How does a helical binder grip a surface made largely of strands, where oily side chains lie among acids and bases? That is the problem at this site on a MOSC domain-containing protein from Bacteroidota. All structures and binding changes here come from a computer model judging predicted interfaces, and none is measured.

Target sequence: MGKVIGIAGKEKKGTEMVVYASAKASFEHGIGDDYRGARKDDKQVSIMTIESWNRVCEELKRKIHWTKRKANIIIEGIDLENSIGDILKINDFYIEITGELIPCDAMDEVSKGLKQALTPNWRGGVFGKIISEGLIHEGDRVTLMERT

Starting minibinder, 94 residues: SKEAQERDRQFWKRLRERVPKLSKEAQEQVKELLDPIMDYVEEYKEKKPPRSDLEELLEELEEKFGDAEIGREIIEHFRKKMDRLYAKLERERQ

Predicted complex (target, then binder):
Amino acid sequence: MGKVIGIAGKEKKGTEMVVYASAKASFEHGIGDDYRGARKDDKQVSIMTIESWNRVCEELKRKIHWTKRKANIIIEGIDLENSIGDILKINDFYIEITGELIPCDAMDEVSKGLKQALTPNWRGGVFGKIISEGLIHEGDRVTLMERT
Amino acid sequence: SKEAQERDRQFWKRLRERVPKLSKEAQEQVKELLDPIMDYVEEYKEKKPPRSDLEELLEELEEKFGDAEIGREIIEHFRKKMDRLYAKLERERQ
């Protein structure tokens, strides 16, 4: 059983992530007002785990805020490895996991070695696409329906 | 099996493409249908309830949502998924 630890969005290209206590999950914008979620492709929402982020920070011996990954949602208690095609229920809305969120060279501009530390074991997180709209709050329940 | 996984993936892909084009009322009905389905799948992981519980749920879902084509499609996908899970469970208990 998992839970939402944090929610964030980037409202304009080139700006910092805005942290939300709660946000709408919508077909039109993804999470909140995130400009990336208005794209009409399968990479609408980005999701990572606090466990993976903490592991990366421990290996780098750095304290880096998870929003530097630029993910929309950080969750606890769910294993996202090999999850393409699985369905996440977050509070009252559903997301299909559509791909691995592979770290890029920009991560090394945040901290030296961050790209490589994020690369193994799906530590970089996943993309998703919204199946149903809803509201998401910090602390909300997260469940994963594995494909069969 | 890889075939079952691909059918599941194609079903969800089609669903996520269709739902935004529905009326707000129909979108809410799809969400209302998905809630008990997802709850049952989670309950199945934890408790492996008897097949009779599944059959009761399916009857309720057909009554409430079976008049609409999208409702019938979601229910049929769920039934096939659960039929495969119960068949696997039966083999494991032998």

The binder's first helix lies against target F27, I87 and I131, its second crosses target K89, Y94 and M145, and its fourth meets the target's C-terminal tail. Each design mutates the parent, meaning the best sequence so far.

## L15F+V41R

Binder L15, in helix 1, rests on target I131, and binder V41, in helix 2, on target M145. Is L15F+V41R predicted to outperform the parent? No, it is on par, and the starting sequence stays.

The phenylalanine still meets target I131, while the arginine trades methionine packing for a hydrogen bond to the backbone of target E146. Gains and losses may cancel.

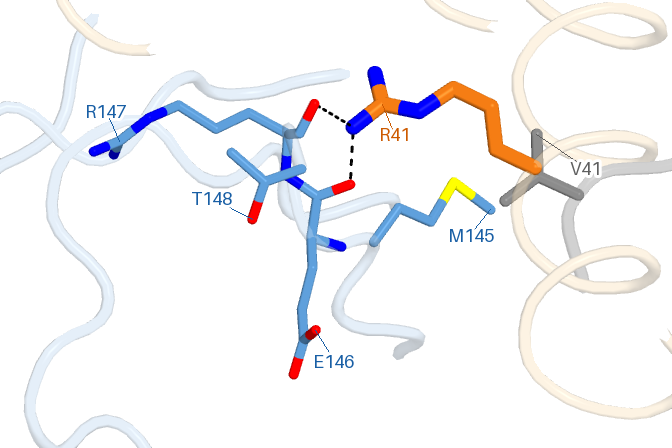
V41R near target M145, E146, R147 and T148, with the old side chain gray, the new one orange and target residues blue. In every panel, a dashed line is a polar contact in that particular model; the discussion ignores those that don't recur across predictions.

## M38F+E63K

Binder M38, in helix 2, sits against target I87, Y94 and M145; binder E63, in helix 3, has no lasting contact. Can M38F+E63K be regarded as beneficial? Yes, predicted binding improves, and this becomes the parent.

F38 touches the same residues, and K63 stays off the interface. A rigid ring plausibly covers this hydrophobic patch better than flexible methionine, though neither mutation is tested alone.

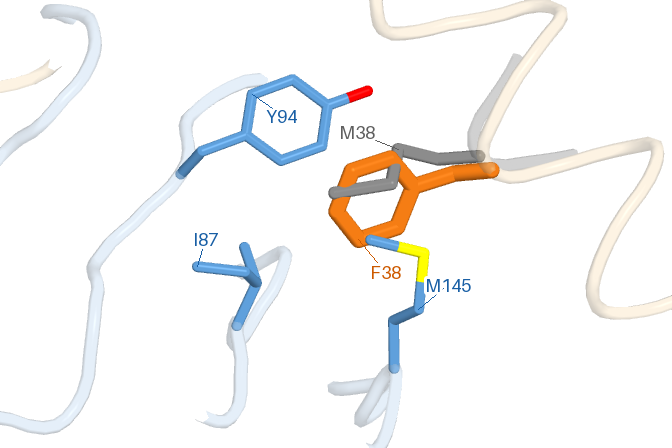
M38F beside target I87, Y94 and M145.

## K81Y

In helix 4, binder K81 lies along target M145 and T148 and hydrogen-bonds to the backbone of target E146. What is the expected affinity change for K81Y? An increase, so the tyrosine is carried forward.

Y81 keeps these contacts, perhaps offering a broader packing surface while still donating a hydrogen bond. Elsewhere, binder D39 forms a salt bridge with target K89, and binder E42 reaches target T143.

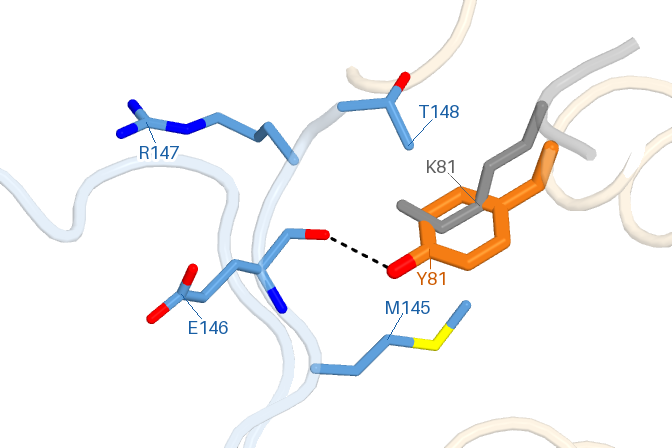
K81Y beside target M145, E146, R147 and T148.

## K31Y+F38Q+E42H

Along helix 2, binder K31 pairs with target D92 and hydrogen-bonds to the target backbone there and at E133. Binder F38 covers the hydrophobic patch, and binder E42 touches target M1 and T143. After K31Y+F38Q+E42H, how well does this design bind? Far less well, the model predicts, and the parent stays.

No reliable binding arrangement emerges. Removing a salt bridge and putting a polar amide on an oily surface could both contribute.

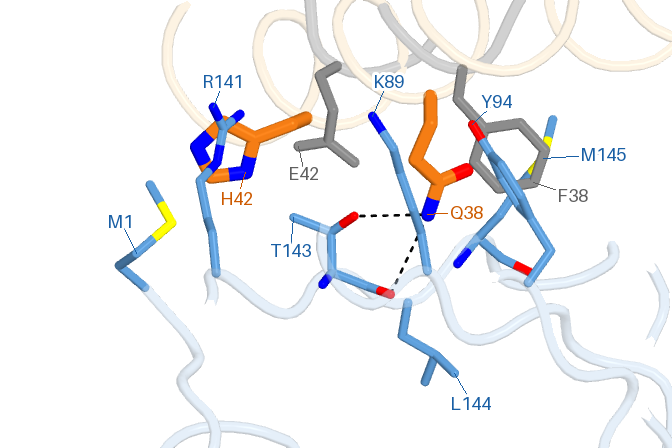
F38Q+E42H with target M1, K89, Y94, T143 and M145.

## R16E+L85F

Binder R16, in helix 1, forms salt bridges with target D42 and E96 and leans on target K129 and I131. Binder L85, in helix 4, touches target T148. Does R16E+L85F make the modelled association less stable? Yes, and the pair is dropped.

F85 keeps its contact, but E16 puts negative charge beside both target acids. Repulsion is the likely cost, even though binder K13 steps in to pair with them.

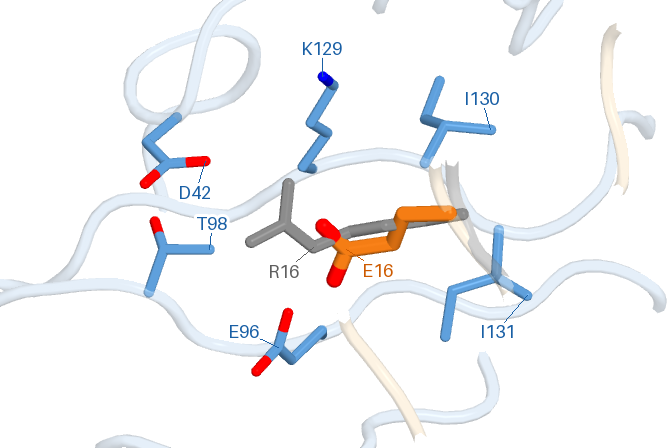
R16E among target D42, E96, K129 and I131.

## Q5E+Q10K+E59R

Binder Q5, early in helix 1, touches target R147, while binder Q10 and E59, in helices 1 and 3, have no regular target partner. What is the predicted effect of Q5E+Q10K+E59R on binding? Positive. All three enter the parent.

The contacts do not explain the gain: E5 still rests on target R147, without a salt bridge, and the others remain unengaged. Longer-range electrostatics may play a part.

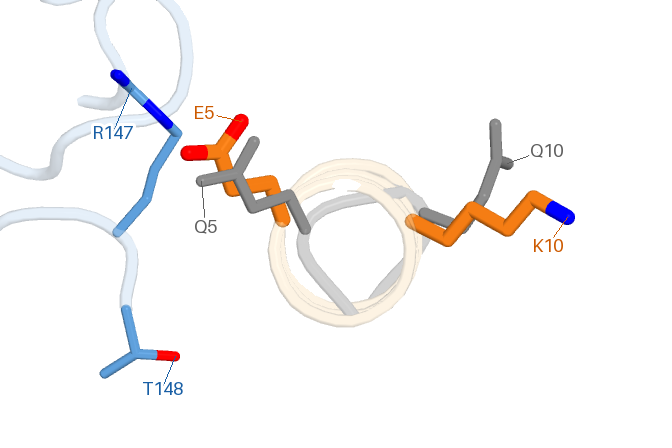
Q5E+Q10K with target R147 and T148.

## R9P+F38L+L85D

Binder R9, in helix 1, only brushes target I84, G85, E96 and R147. Binder F38 occupies the hydrophobic patch, and binder L85 meets target T148. Is it correct to expect R9P+F38L+L85D to outperform the parent? No, it is predicted to fall far short and is set aside.

The model cannot place this binder with confidence. Proline may disrupt the helix, leucine offers less surface than phenylalanine, and aspartate packs poorly, but their effects cannot be separated.

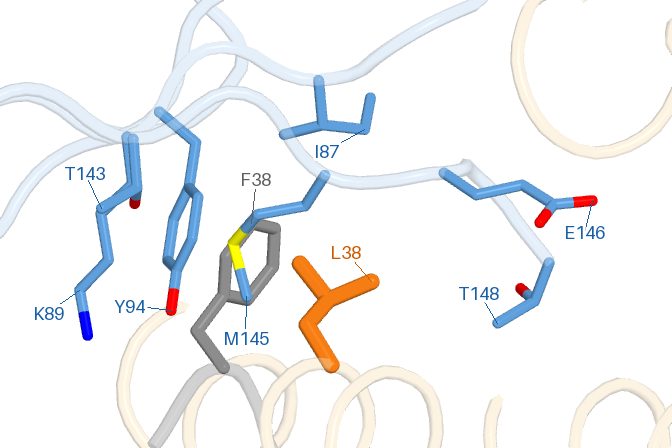
F38L with target I87, K89, Y94 and M145.

## A4Q+R16L

In helix 1, binder A4 makes no persistent contact, whereas binder R16 bridges target D42 and E96. Does A4Q+R16L benefit engagement of the target? No, it is computed to be highly detrimental, and the parent stands.

The binder's position becomes uncertain. Leucine brings no repelling charge, so simply losing arginine's salt bridges may be costly, although A4Q could share the blame.

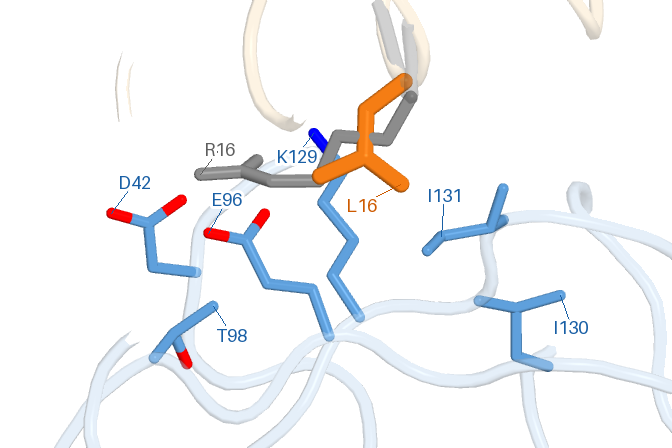
R16L among target D42, E96, K129 and I131.

## Y44F

Binder Y44 sits in helix 2 without consistently touching the target. What affinity change is expected from Y44F? None to speak of, so the parent keeps tyrosine.

F44 also stays clear of the target, suggesting that the missing hydroxyl matters little to the interface.

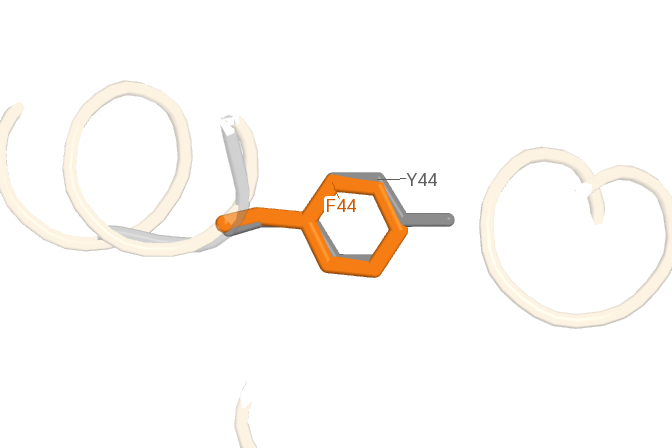
Y44F, with no target residue close enough to draw.

## W12I+F38V+E42I

Binder W12, in helix 1, spans target I87, I131 and M145. Binder F38 covers target I87, K89, Y94 and M145, and binder E42 meets target T143. How well does W12I+F38V+E42I bind? Much less well than the parent, by prediction, and it is discarded.

No dependable complex is found. All the replacements are hydrophobic, so oiliness alone seems insufficient. Smaller, beta-branched residues probably cannot fill the space of the rings, and valine is a poor helix former.

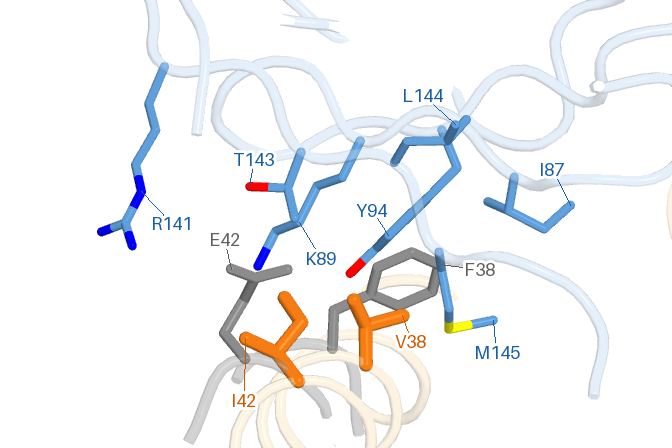
F38V+E42I with target I87, Y94, T143 and M145.

## K31F+D35E+E42K

On helix 2, binder K31 pairs with target D92, binder D35 with target K89, and binder E42 rests on target T143. Binder D35 also hydrogen-bonds to target Y94. Does K31F+D35E+E42K destabilize the predicted association? Yes, greatly, and none of it is kept.

The docking is too uncertain to show new contacts. Phenylalanine cannot replace lysine's polar bonds, glutamate may overreach where aspartate fits, and the charge reversal may add to the damage.

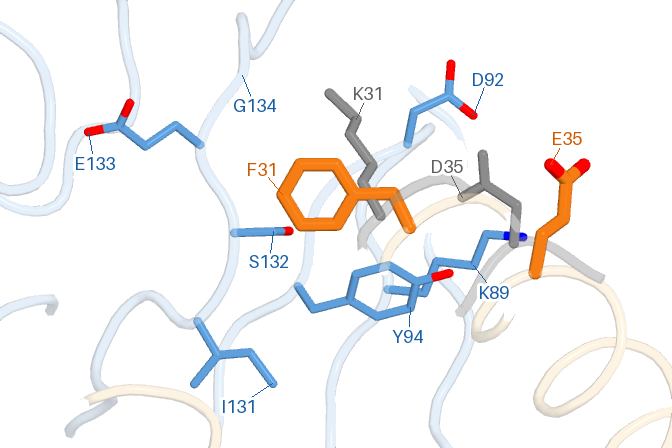
K31F+D35E with target K89, D92, Y94 and E133.

## Q27I+F38Y+D39E

Also on helix 2, binder Q27 grazes target F27, binder D39 now only skims target K89, and binder F38 fills the hydrophobic patch. What does Q27I+F38Y+D39E do to computed binding? The effect is negative, and strongly so; the parent remains.

The model settles on no convincing fit. Tyrosine keeps the ring but may bury a hydroxyl without a partner, a tentative explanation given the accompanying mutations.

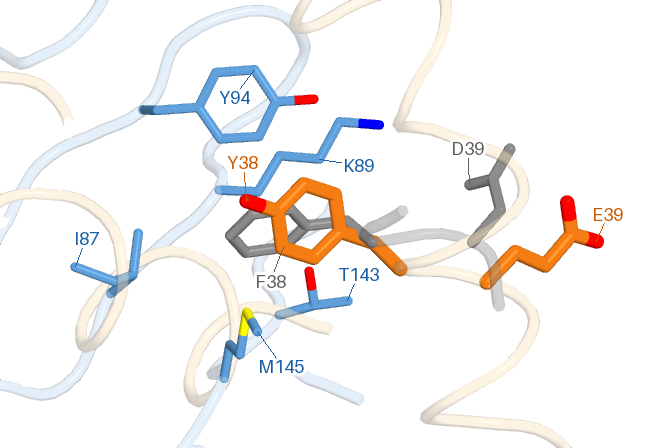
F38Y+D39E laid onto the parent's pose, with target I87, K89, Y94, T143 and M145.

## L34V+R84S

Binder L34, in helix 2, presses against target Y94, and binder R84, in helix 4, touches and hydrogen-bonds to target T148. Would it be fair to say that L34V+R84S beats the parent? No, its predicted binding is far weaker, and it is left behind.

Both new residues still touch their partners, but the hydrogen bond is gone. That loss, along with looser packing by shorter side chains, may account for the drop.

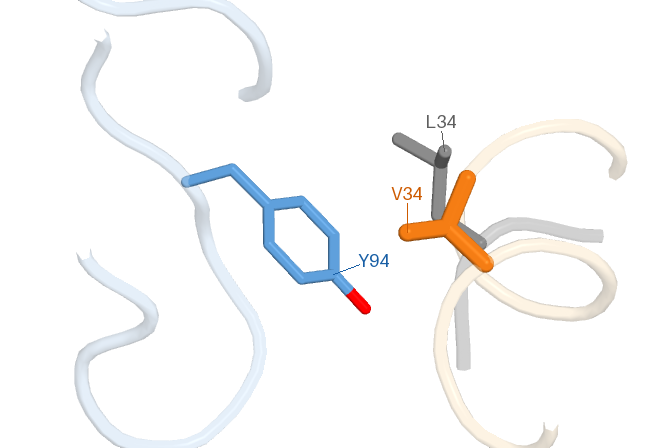
L34V beside target Y94.

## E42S+L85P

Binder E42 lies against target T143, and binder L85 against target T148. Can E42S+L85P be counted as beneficial? No, it badly harms modelled binding and is not retained.

S42 scarcely reaches its partner, and P85 loses steady contact. Binder Y81 also leaves target M145, while binder K45 swaps its bond to the backbone of target L144 for a salt bridge with target E146. Proline may distort helix 4 and shift this edge of the interface.

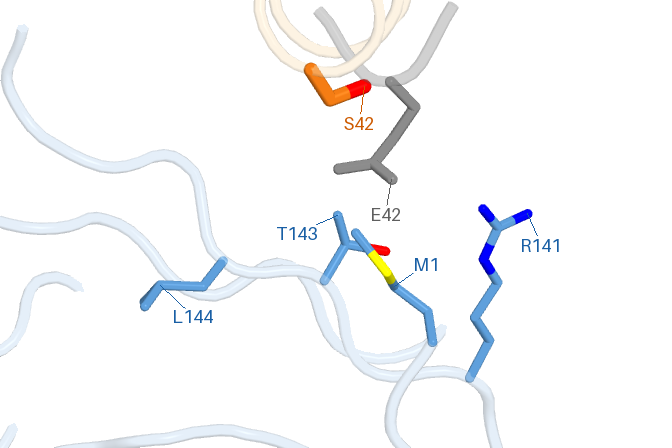
E42S with target M1, R141, T143 and L144.

## S1Q+P20F

Binder S1, at the N-terminus, lightly brushes target T148, and binder P20, in helix 1, rests on target F27. After S1Q+P20F, how well is the design expected to bind? Probably far less well than before, so the parent is unchanged.

F20 still meets target F27, but binder L15 loses target I131 and other contacts shift. The bulkier ring may reseat helix 1, though the contacts do not clearly explain so large a fall.

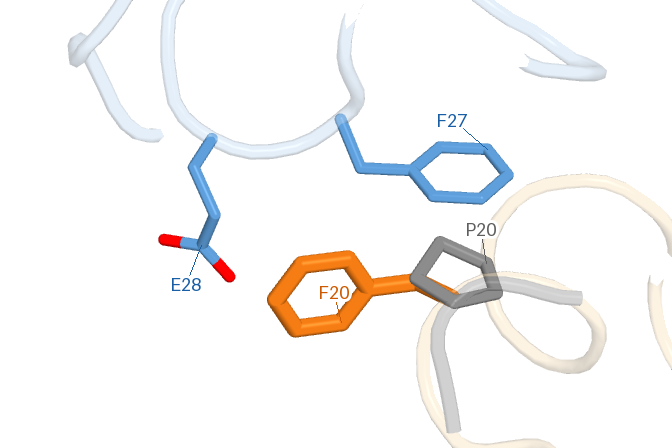
P20F beside target F27 and E28.

## Y81K

Binder Y81 lies on target M145 and T148 and hydrogen-bonds to the backbone of target E146. Does Y81K make the association less stable? Yes, predicted stability falls, and tyrosine stays.

The lysine bonds only to the backbone of target T148, and binder E42 and L85 lose their packing. Together with K81Y, this suggests that the ring helps seat helix 4 against the target's tail.

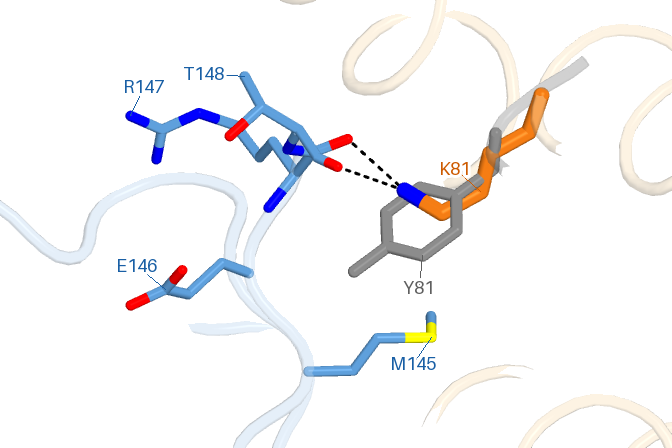
Y81K beside target M145, E146, R147 and T148.

## What the target wants

The best design carries Q5E+Q10K+M38F+E59R+E63K+K81Y. It is predicted to bind far better than the start, with a confidently modelled interface.

Final sequence: SKEAEERDRKFWKRLRERVPKLSKEAQEQVKELLDPIFDYVEEYKEKKPPRSDLEELLRELEKKFGDAEIGREIIEHFRKYMDRLYAKLERERQ

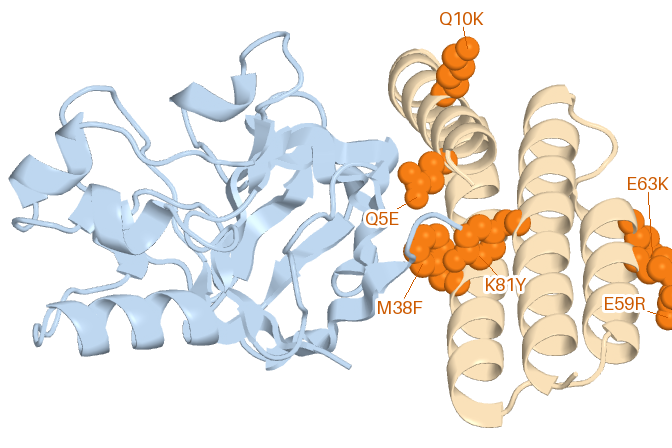
The final complex, with the target pale blue, the binder pale orange and side chains that differ from the start as orange spheres.

The predictions favor aromatic binder residues on the hydrophobic surface: W12 over target I87 and I131, F38 over target I87, Y94 and M145, and Y81 against target M145 and the tail. Of these, only Y81 is tested in isolation. Binder P20, L34 and L85 supply nonpolar packing around them.

At the rim, the predictions favor complementary polar groups: binder R16 facing target D42 and E96, binder K31 facing target D92, binder D35 facing target K89 and Y94, and binder R84 reaching target T148.

Judging from combined mutations, they disfavor removing those charges, shortening the packing side chains, making binder position 38 smaller or more polar, enlarging binder position 20, and introducing proline into the contacting helices.